Mutating a minibinder against a Bacillales Hsp90 activator homologue

The target is the Activator of Hsp90 ATPase homologue 1/2-like C-terminal domain-containing protein from Bacillales.

Target sequence: MEDISVYRYEDVIHAPIDLVFKYVDDDEKIKLWNTMLIENIYDNEENKPIPQPGTKFVTVQKLDKKIIKIDSELIEYEAPYKVVMHSHSKEGLSISRYLLSREHDGTRLIVEASLIPSSLFYKLTTKLLGWTAKFVFEEQYQNLKKYVENEADDD

Starting binder: NKKDLLAKIIALLIIIYLLVKDVKSAVKAADDDDDDDEDEEEKKELRKLVKELYFFLRDLLDEIDELIEELKEEDDDDDD

Modelled complex:
């Protein structure tokens, strides 16, 4: 099944790259702007402290009134430039890419979300939901920009 | 029965398609108007409605998925 672009965000965030990266890497910082994330549950012993490709975790999210758990895996990790995650669900394989680069006046952040659907039903429903999903995701990344830039101004 | 369940699934999918089409047209019409301060409040309300529509549609599609699973179970059982 071909992948479907679900959402793309691109903007220059007026903050140093290491600070912007913290807001896509550190679960406590992510919770400030991502209103749907409850927690990430990692393996016990070598859990969160050192992210690396192959790290598996369960993402717990609240979607309005419903709590869902998603099996996730870190695929690429190159601090402070790149994070790629895969998530597996009934809908298929979700791919999230965060790409950061230095700009004259801040950090360019590119977020790409896509789905490899598991069936024709999920292919069609993902396209059907896609336009509405843009409004939800755009608000989330505008929150990210606000929080990062506010922290940068405070220090 | 199977025919009734299939008809419900098809009807729900058609309703979802038409609803999204209508809301998209309304938002496009609002965006095509000139930048007027008074229109900004209407644009904000429409965008809030679209976000609420997203979550509503996710729930409805979950119910449709359950109906599809129910249809598969009736294919396995004897039918009158």

Nothing here is measured in a lab: every structure and every outcome is a computed prediction.

Is complex formation favoured by mutating the binder's valine 23 to leucine and lysine 51 to methionine? Val23, in the first helix, rests on the target's Trp131. Lys51, in the second, lies against the target's Phe135 and Val136 and forms a salt bridge with Glu139. Formation is predicted to be strongly disfavoured, and no reliable complex emerges. Methionine cannot keep the salt bridge, though the larger leucine may also contribute. The starting design remains the current lead.

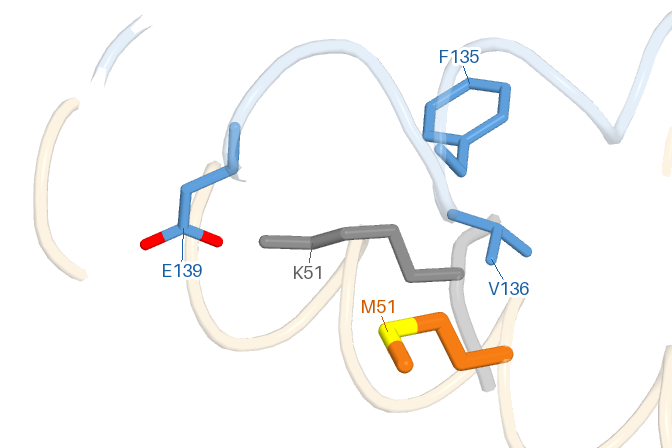
Lysine 51 to methionine near Phe135, Val136 and Glu139, with the old side chain gray, the new one orange and target residues blue. Throughout, dashed lines are the polar contacts of just the one model drawn; the description keeps to bonds found in a majority of the models.

Does changing tyrosine 54 to glutamate and aspartate 62 to lysine help or hurt? On the second helix, Tyr54 covers the target's Thr132, Ala133 and Val136, while Asp62 pairs with its Lys66. It hurts badly in the prediction, leaving the binder's placement uncertain. Plausibly, one charge lands on a mostly nonpolar patch while the other turns attraction into repulsion.

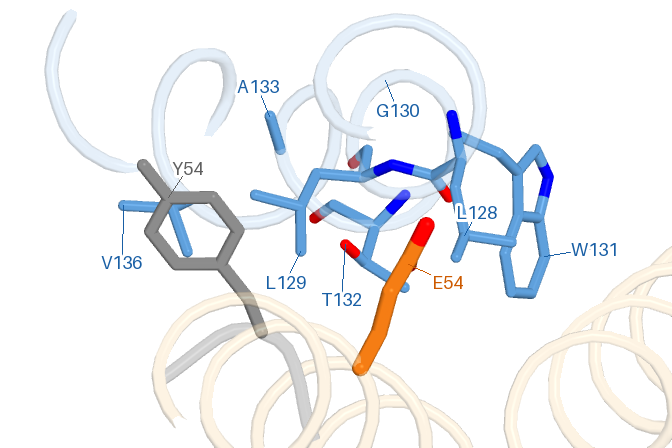
Tyrosine 54 to glutamate, overlaid on the earlier design's pose, near the target's Thr132, Ala133 and Val136.

Would tyrosine 54 to methionine, with leucine 57 to glycine, be a favourable change? These residues sit a turn apart, Tyr54 on that same patch and Leu57 against the target's Leu129. No, it is predicted to be very unfavourable, with no trustworthy binding mode. Both mutations remove packing surface, and glycine may also loosen the helix.

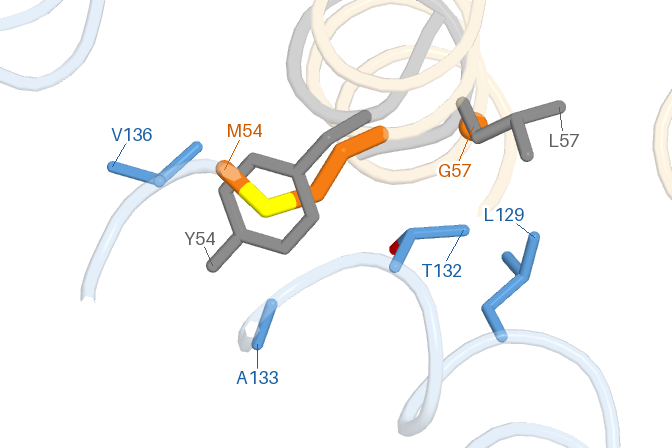
Tyrosine 54 to methionine and leucine 57 to glycine, beside the target's Leu129, Thr132, Ala133 and Val136.

Is it worth changing arginine 47 to glycine and leucine 61 to lysine? Along the second helix, Arg47 leans on the target's Phe135, and Leu61 on its Thr125 and Leu129. Probably not, as binding is predicted to fall. Gly47 only grazes Phe135. Lys61 reaches Phe121 and pairs with Glu91 but leaves Leu129, and the binder's Arg58 loses its own bridge to Glu91. The mutant seems to give up packing merely to trade salt bridges.

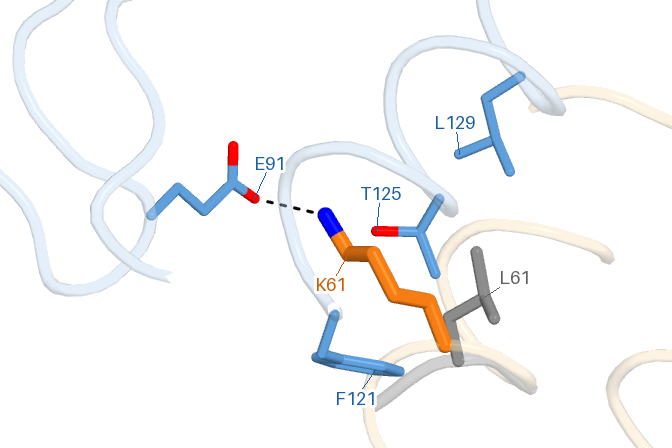
Leucine 61 to lysine among the target's Glu91, Phe121, Thr125 and Leu129.

Do valine 27 to threonine and tyrosine 54 to asparagine favour the complex? Val27 meets the target's Trp131 from the first helix, and Tyr54 spans its Thr132, Ala133 and Val136. The complex is heavily disfavoured in the model, with no convincing arrangement. Both replacements are polar, which probably suits these greasy contacts poorly.

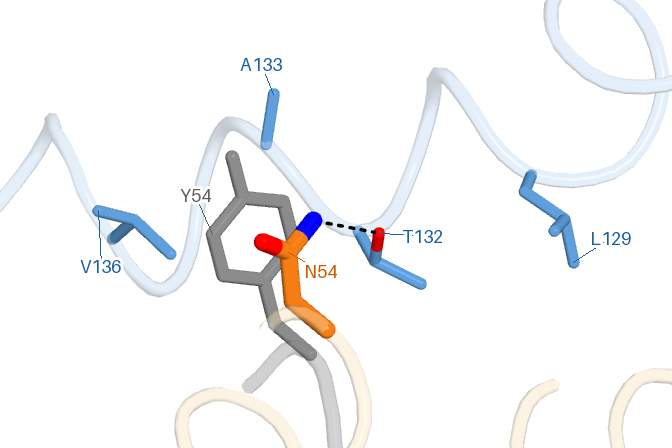
Tyrosine 54 to asparagine by the target's Thr132, Ala133 and Val136.

Does isoleucine 16 to leucine, with leucine 53 to arginine, help or hurt? Ile16 touches the target's Leu128 from the first helix, and Leu53 its Thr132 from the second. Predicted binding suffers greatly, and the binder finds no dependable position. A bulky charge replacing leucine is the likelier culprit, but the two mutations are not separated.

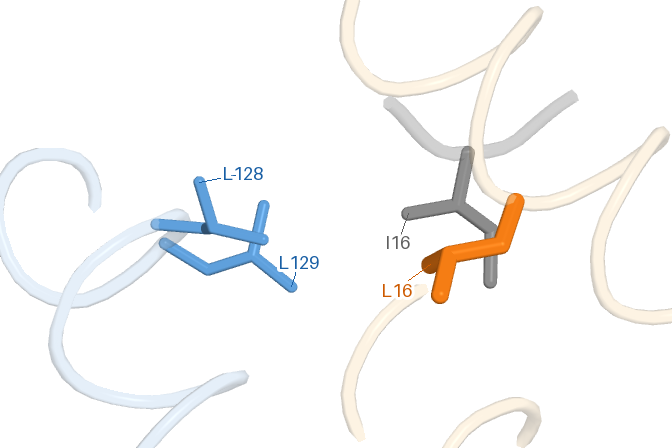
Isoleucine 16 to leucine near the target's Leu128 and Leu129.

Are phenylalanine 55 to proline and arginine 58 to methionine favourable? Midway along the second helix, Phe55 nestles among the target's Met36, Leu63, Asp64 and Val136, and Arg58 pairs with its Glu91. No, the prediction is far worse and gives no credible complex. Proline probably distorts the helix as well as removing the ring, and methionine forfeits the charge pair.

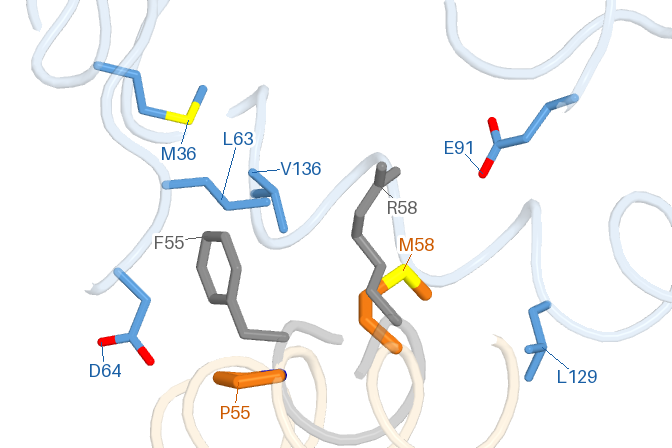
Phenylalanine 55 to proline and arginine 58 to methionine, with the target's Met36, Leu63, Asp64, Glu91 and Val136.

Are lysine 24 to methionine and valine 50 to isoleucine worth making? Both touch the target's Trp131, from different helices, and Val50 also meets its Thr132 and Phe135. Probably not: a steep fall in binding is predicted, with no secure docking. The contacts do not explain why such mild mutations cost so much.

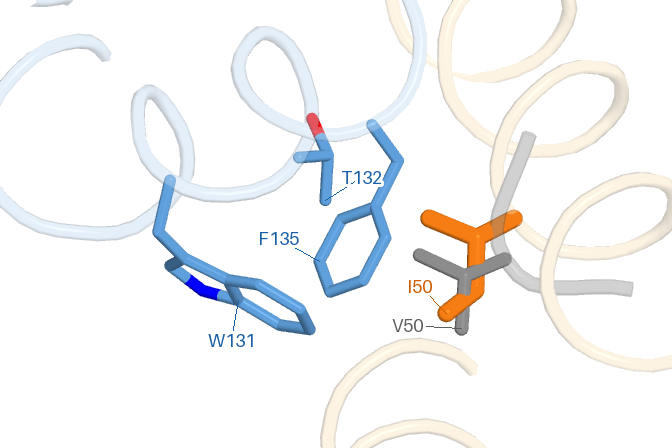
Valine 50 to isoleucine beside the target's Trp131, Thr132 and Phe135.

Is the complex favoured by valine 50 to phenylalanine and leucine 61 to glutamine? Val50 sits among the target's Trp131, Thr132 and Phe135, and Leu61 against its Thr125 and Leu129. It is predicted to be disfavoured. Phe50 keeps only Phe135, suggesting the ring is too big for the spot. Gln61 adds contacts with Phe121 and Tyr122 and hydrogen bonds to Thr125 and Thr126, yet the mutant still falls behind.

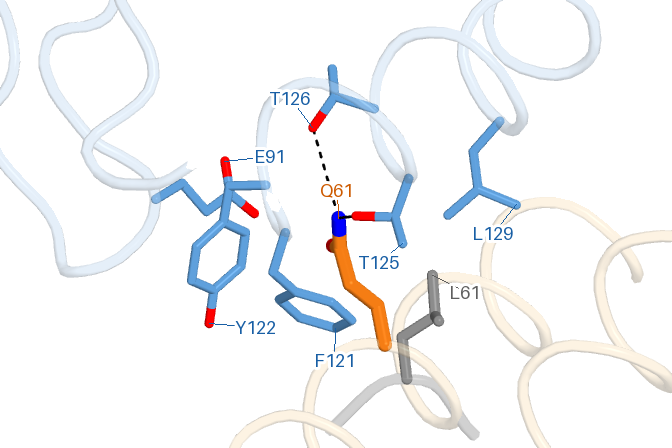
Leucine 61 to glutamine among the target's Phe121, Tyr122, Thr125, Thr126 and Leu129.

Does leucine 61 to phenylalanine, with glutamate 66 to aspartate, help or hurt? Leu61 touches the target's Thr125 and Leu129, while Glu66, further along the helix, has no lasting contact. It helps predicted binding, and this mutant becomes the current lead. Phe61 keeps both partners and adds Phe121, and Asp66 forms a salt bridge with Lys90. Broader nonpolar packing, the new charge pair or both could be responsible.

Other contacts shift too. The binder's Leu13, Tyr17 and Val20 gain the target's Phe121, Leu128 and Trp131 respectively, while the binder's Ile16 and Val23 lose their contacts and Asp62 leaves the target's Lys66.

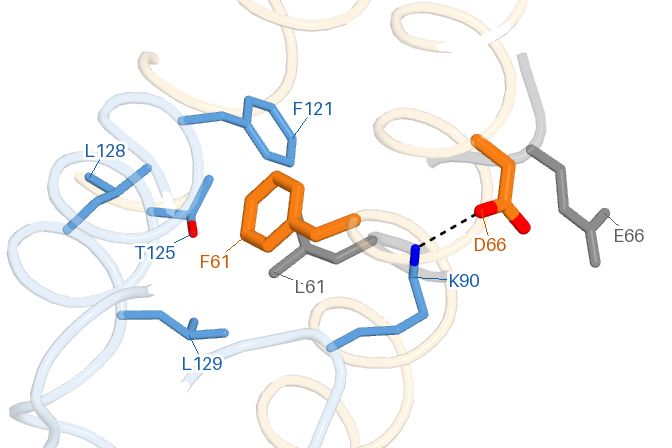
Leucine 61 to phenylalanine and glutamate 66 to aspartate, with the target's Lys90, Phe121, Thr125 and Leu129.

Is it favourable to change both aspartate 4 and aspartate 59 to glutamate? Asp4, early in the first helix, has no steady partner, and Asp59, in the second, pairs with the target's Lys66. The prediction is neutral, so the current lead stays. Glu4 remains free and Glu59 keeps the bridge, which apparently tolerates either length of acid.

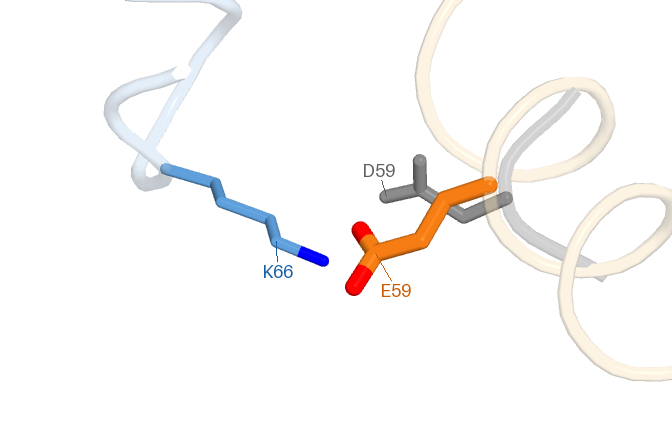
Aspartate 59 to glutamate beside the target's Lys66.

What about valine 20 to tyrosine and arginine 47 to methionine: are they worth it? Val20 touches the target's Leu128 and Trp131, and Arg47 its Phe135. Probably not, since weaker binding is expected. Both keep their partners, and Tyr20 adds a hydrogen bond to the backbone of Leu128. However, the binder's Leu13 and Tyr17 lose their contacts, so the ring may be nudging the first helix away.

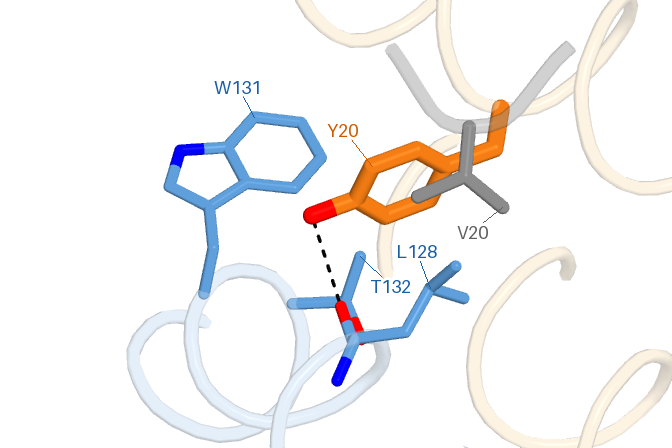
Valine 20 to tyrosine near the target's Leu128, Trp131 and Thr132.

Do tyrosine 54 to leucine and phenylalanine 55 to tyrosine favour the complex? In the current lead, Tyr54 covers the target's Thr132, Ala133, Val136 and Phe137, and Phe55 its Met36, Leu63, Asp64 and Val136. Formation is predicted to be sharply disfavoured, with no reliable fit. Leucine may be too short to replace the ring, or the added hydroxyl at 55 may lack room.

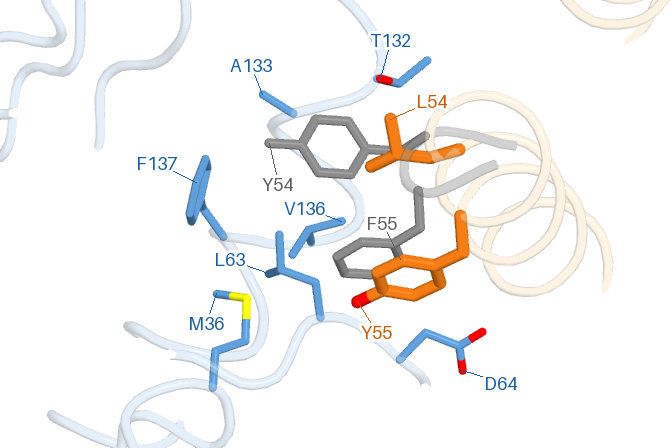
Tyrosine 54 to leucine and phenylalanine 55 to tyrosine, with the target's Met36, Leu63, Thr132, Val136 and Phe137.

Does leucine 13 to proline, with aspartate 65 to glutamate, help or hurt? Leu13, in the first helix, touches the target's Phe121. Asp65 lies against the target's Phe121 and Tyr122 and pairs with Lys90. It hurts predicted binding severely. Glu65 keeps all those contacts, whereas Pro13 just brushes Phe121 and Leu128, so disruption of the helix by proline is the likelier cause.

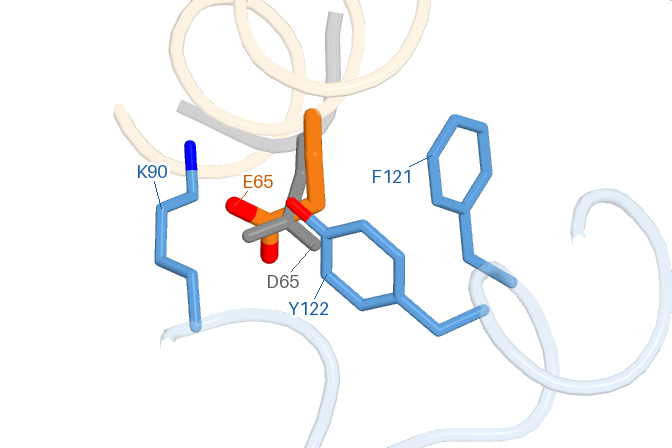
Aspartate 65 to glutamate beside the target's Lys90, Phe121 and Tyr122.

Would changing both lysine 24 and lysine 51 to arginine be favourable? Lys24 rests on the target's Trp131, and Lys51 on its Phe135 and Val136 while pairing with Glu139. The predicted effect is neutral, and neither mutation is kept. The arginines preserve these contacts, presumably because they too offer a long stalk with a positive tip.

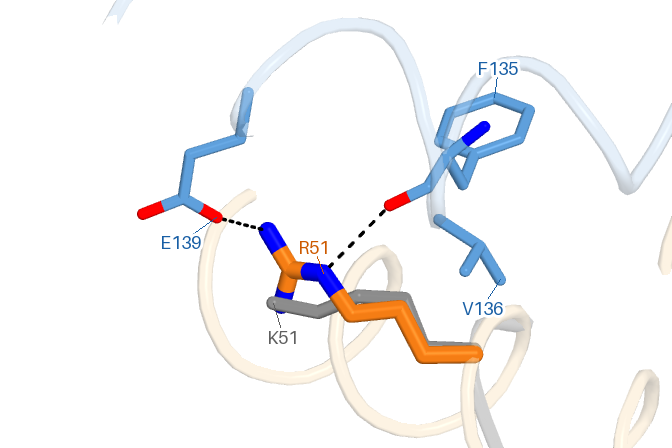
Lysine 51 to arginine with the target's Phe135, Val136 and Glu139.

Is lysine 24 to arginine worthwhile alongside aspartate 66 to lysine? Lys24 touches the target's Trp131, and Asp66 pairs with its Lys90. Probably not, as predicted binding drops. Arg24 stays on Trp131, but position 66 loses its partner. Since Arg24 also appears in the preceding neutral mutant, the charge reversal is the likely cause.

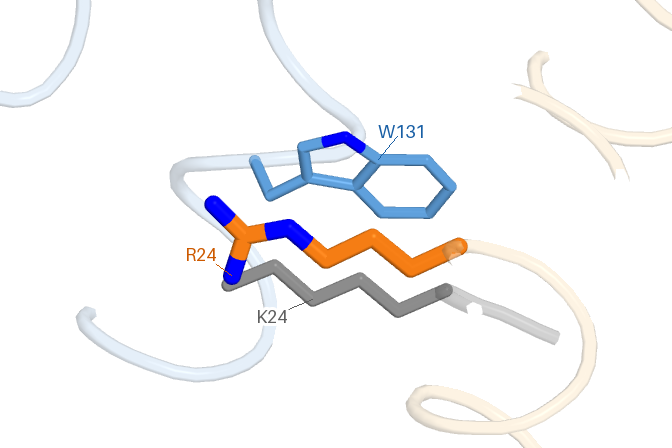
Lysine 24 to arginine against the target's Trp131.

Is the complex favoured by lysine 24 to glutamine and aspartate 62 to valine? Lys24 lies on the target's Trp131. Asp62 now touches the target's Lys90 and hydrogen bonds to Tyr122, but sits close to the like-charged Glu91. It is predicted to be favoured, and this mutant becomes the current lead. Gln24 keeps Trp131, Val62 only skims Lys90 and Tyr122, and the binder's Asp65 takes over the hydrogen bond. Relief of repulsion from Glu91 is a plausible reason, though neither mutation is tested alone.

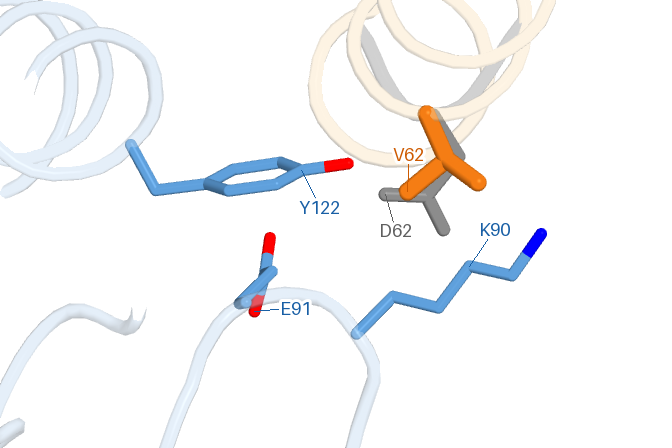
Aspartate 62 to valine near the target's Lys90, Glu91 and Tyr122.

Does valine 50 to isoleucine, with aspartate 65 to glycine, help or hurt? Val50 meets the target's Trp131, Thr132 and Phe135, while Asp65 lies against its Phe121 and Tyr122, hydrogen bonding to the latter. It hurts in the prediction. Gly65 loses the bond and most of the packing. Ile50 keeps its partners, but the binder's Tyr54 slips off Ala133 and Phe137, so either mutation could contribute.

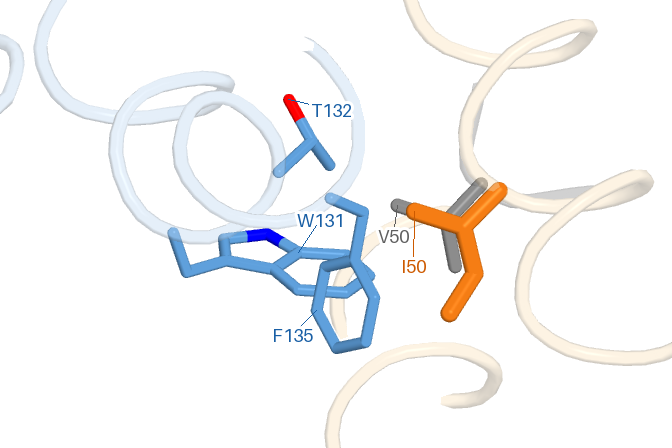
Valine 50 to isoleucine among the target's Trp131, Thr132 and Phe135.

Are aspartate 34 to proline and glutamate 52 to serine favourable? Asp34 is in the binder's connecting loop and Glu52 in its second helix, neither in steady contact with the target. They are predicted to be neutral and are not kept. The new residues make no lasting contacts either, and a loop generally accepts proline more readily than a helix does.

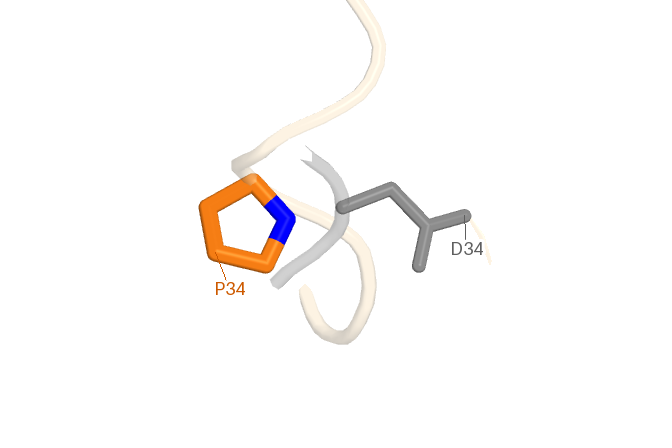
Aspartate 34 to proline, with no target residue close enough to draw.

The best design carries four mutations: lysine 24 to glutamine, leucine 61 to phenylalanine, aspartate 62 to valine and glutamate 66 to aspartate. It is predicted to bind far better than the start, with a confidently modelled interface.

Final binder: NKKDLLAKIIALLIIIYLLVKDVQSAVKAADDDDDDDEDEEEKKELRKLVKELYFFLRDLFVEIDDLIEELKEEDDDDDD

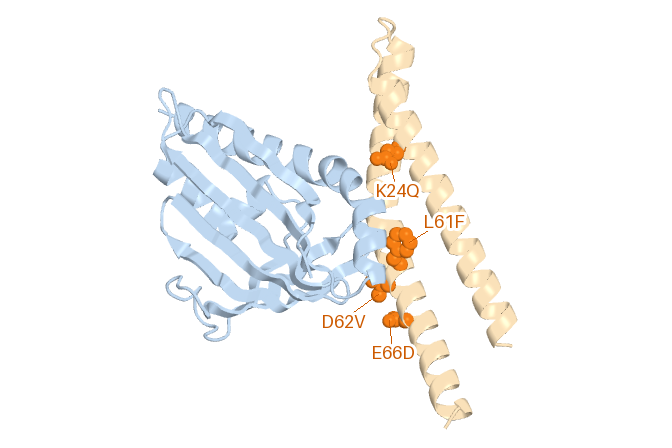
The final complex, with the target pale blue, the binder pale orange and side chains that differ from the start as orange spheres.

The predictions favour a binder that covers the target's helical surface from Phe121 to Phe137 with well-fitted nonpolar side chains. On the binder's second helix, that means rings at 54, 55 and 61, leucine at 57 and compact valine at 50. Every mutant that replaces Tyr54 fares far worse, though each carries a second mutation. From the first helix, Leu13, Tyr17, Val20, Gln24 and Val27 cover the target's Phe121, Leu128 and Trp131.

Around this core, the predictions favour complementary charges: positive at binder positions 51 and 58 for the target's Glu139 and Glu91, and negative at 59 and 66 for its Lys66 and Lys90. Position 65 suits a side chain that can hydrogen bond to the target's Tyr122, and the best design leaves 62 uncharged near its Glu91. The things to avoid appear to be proline or glycine at helical contacts, polar or charged replacements in the core, extra bulk at 20 and 50, and like charges facing each other.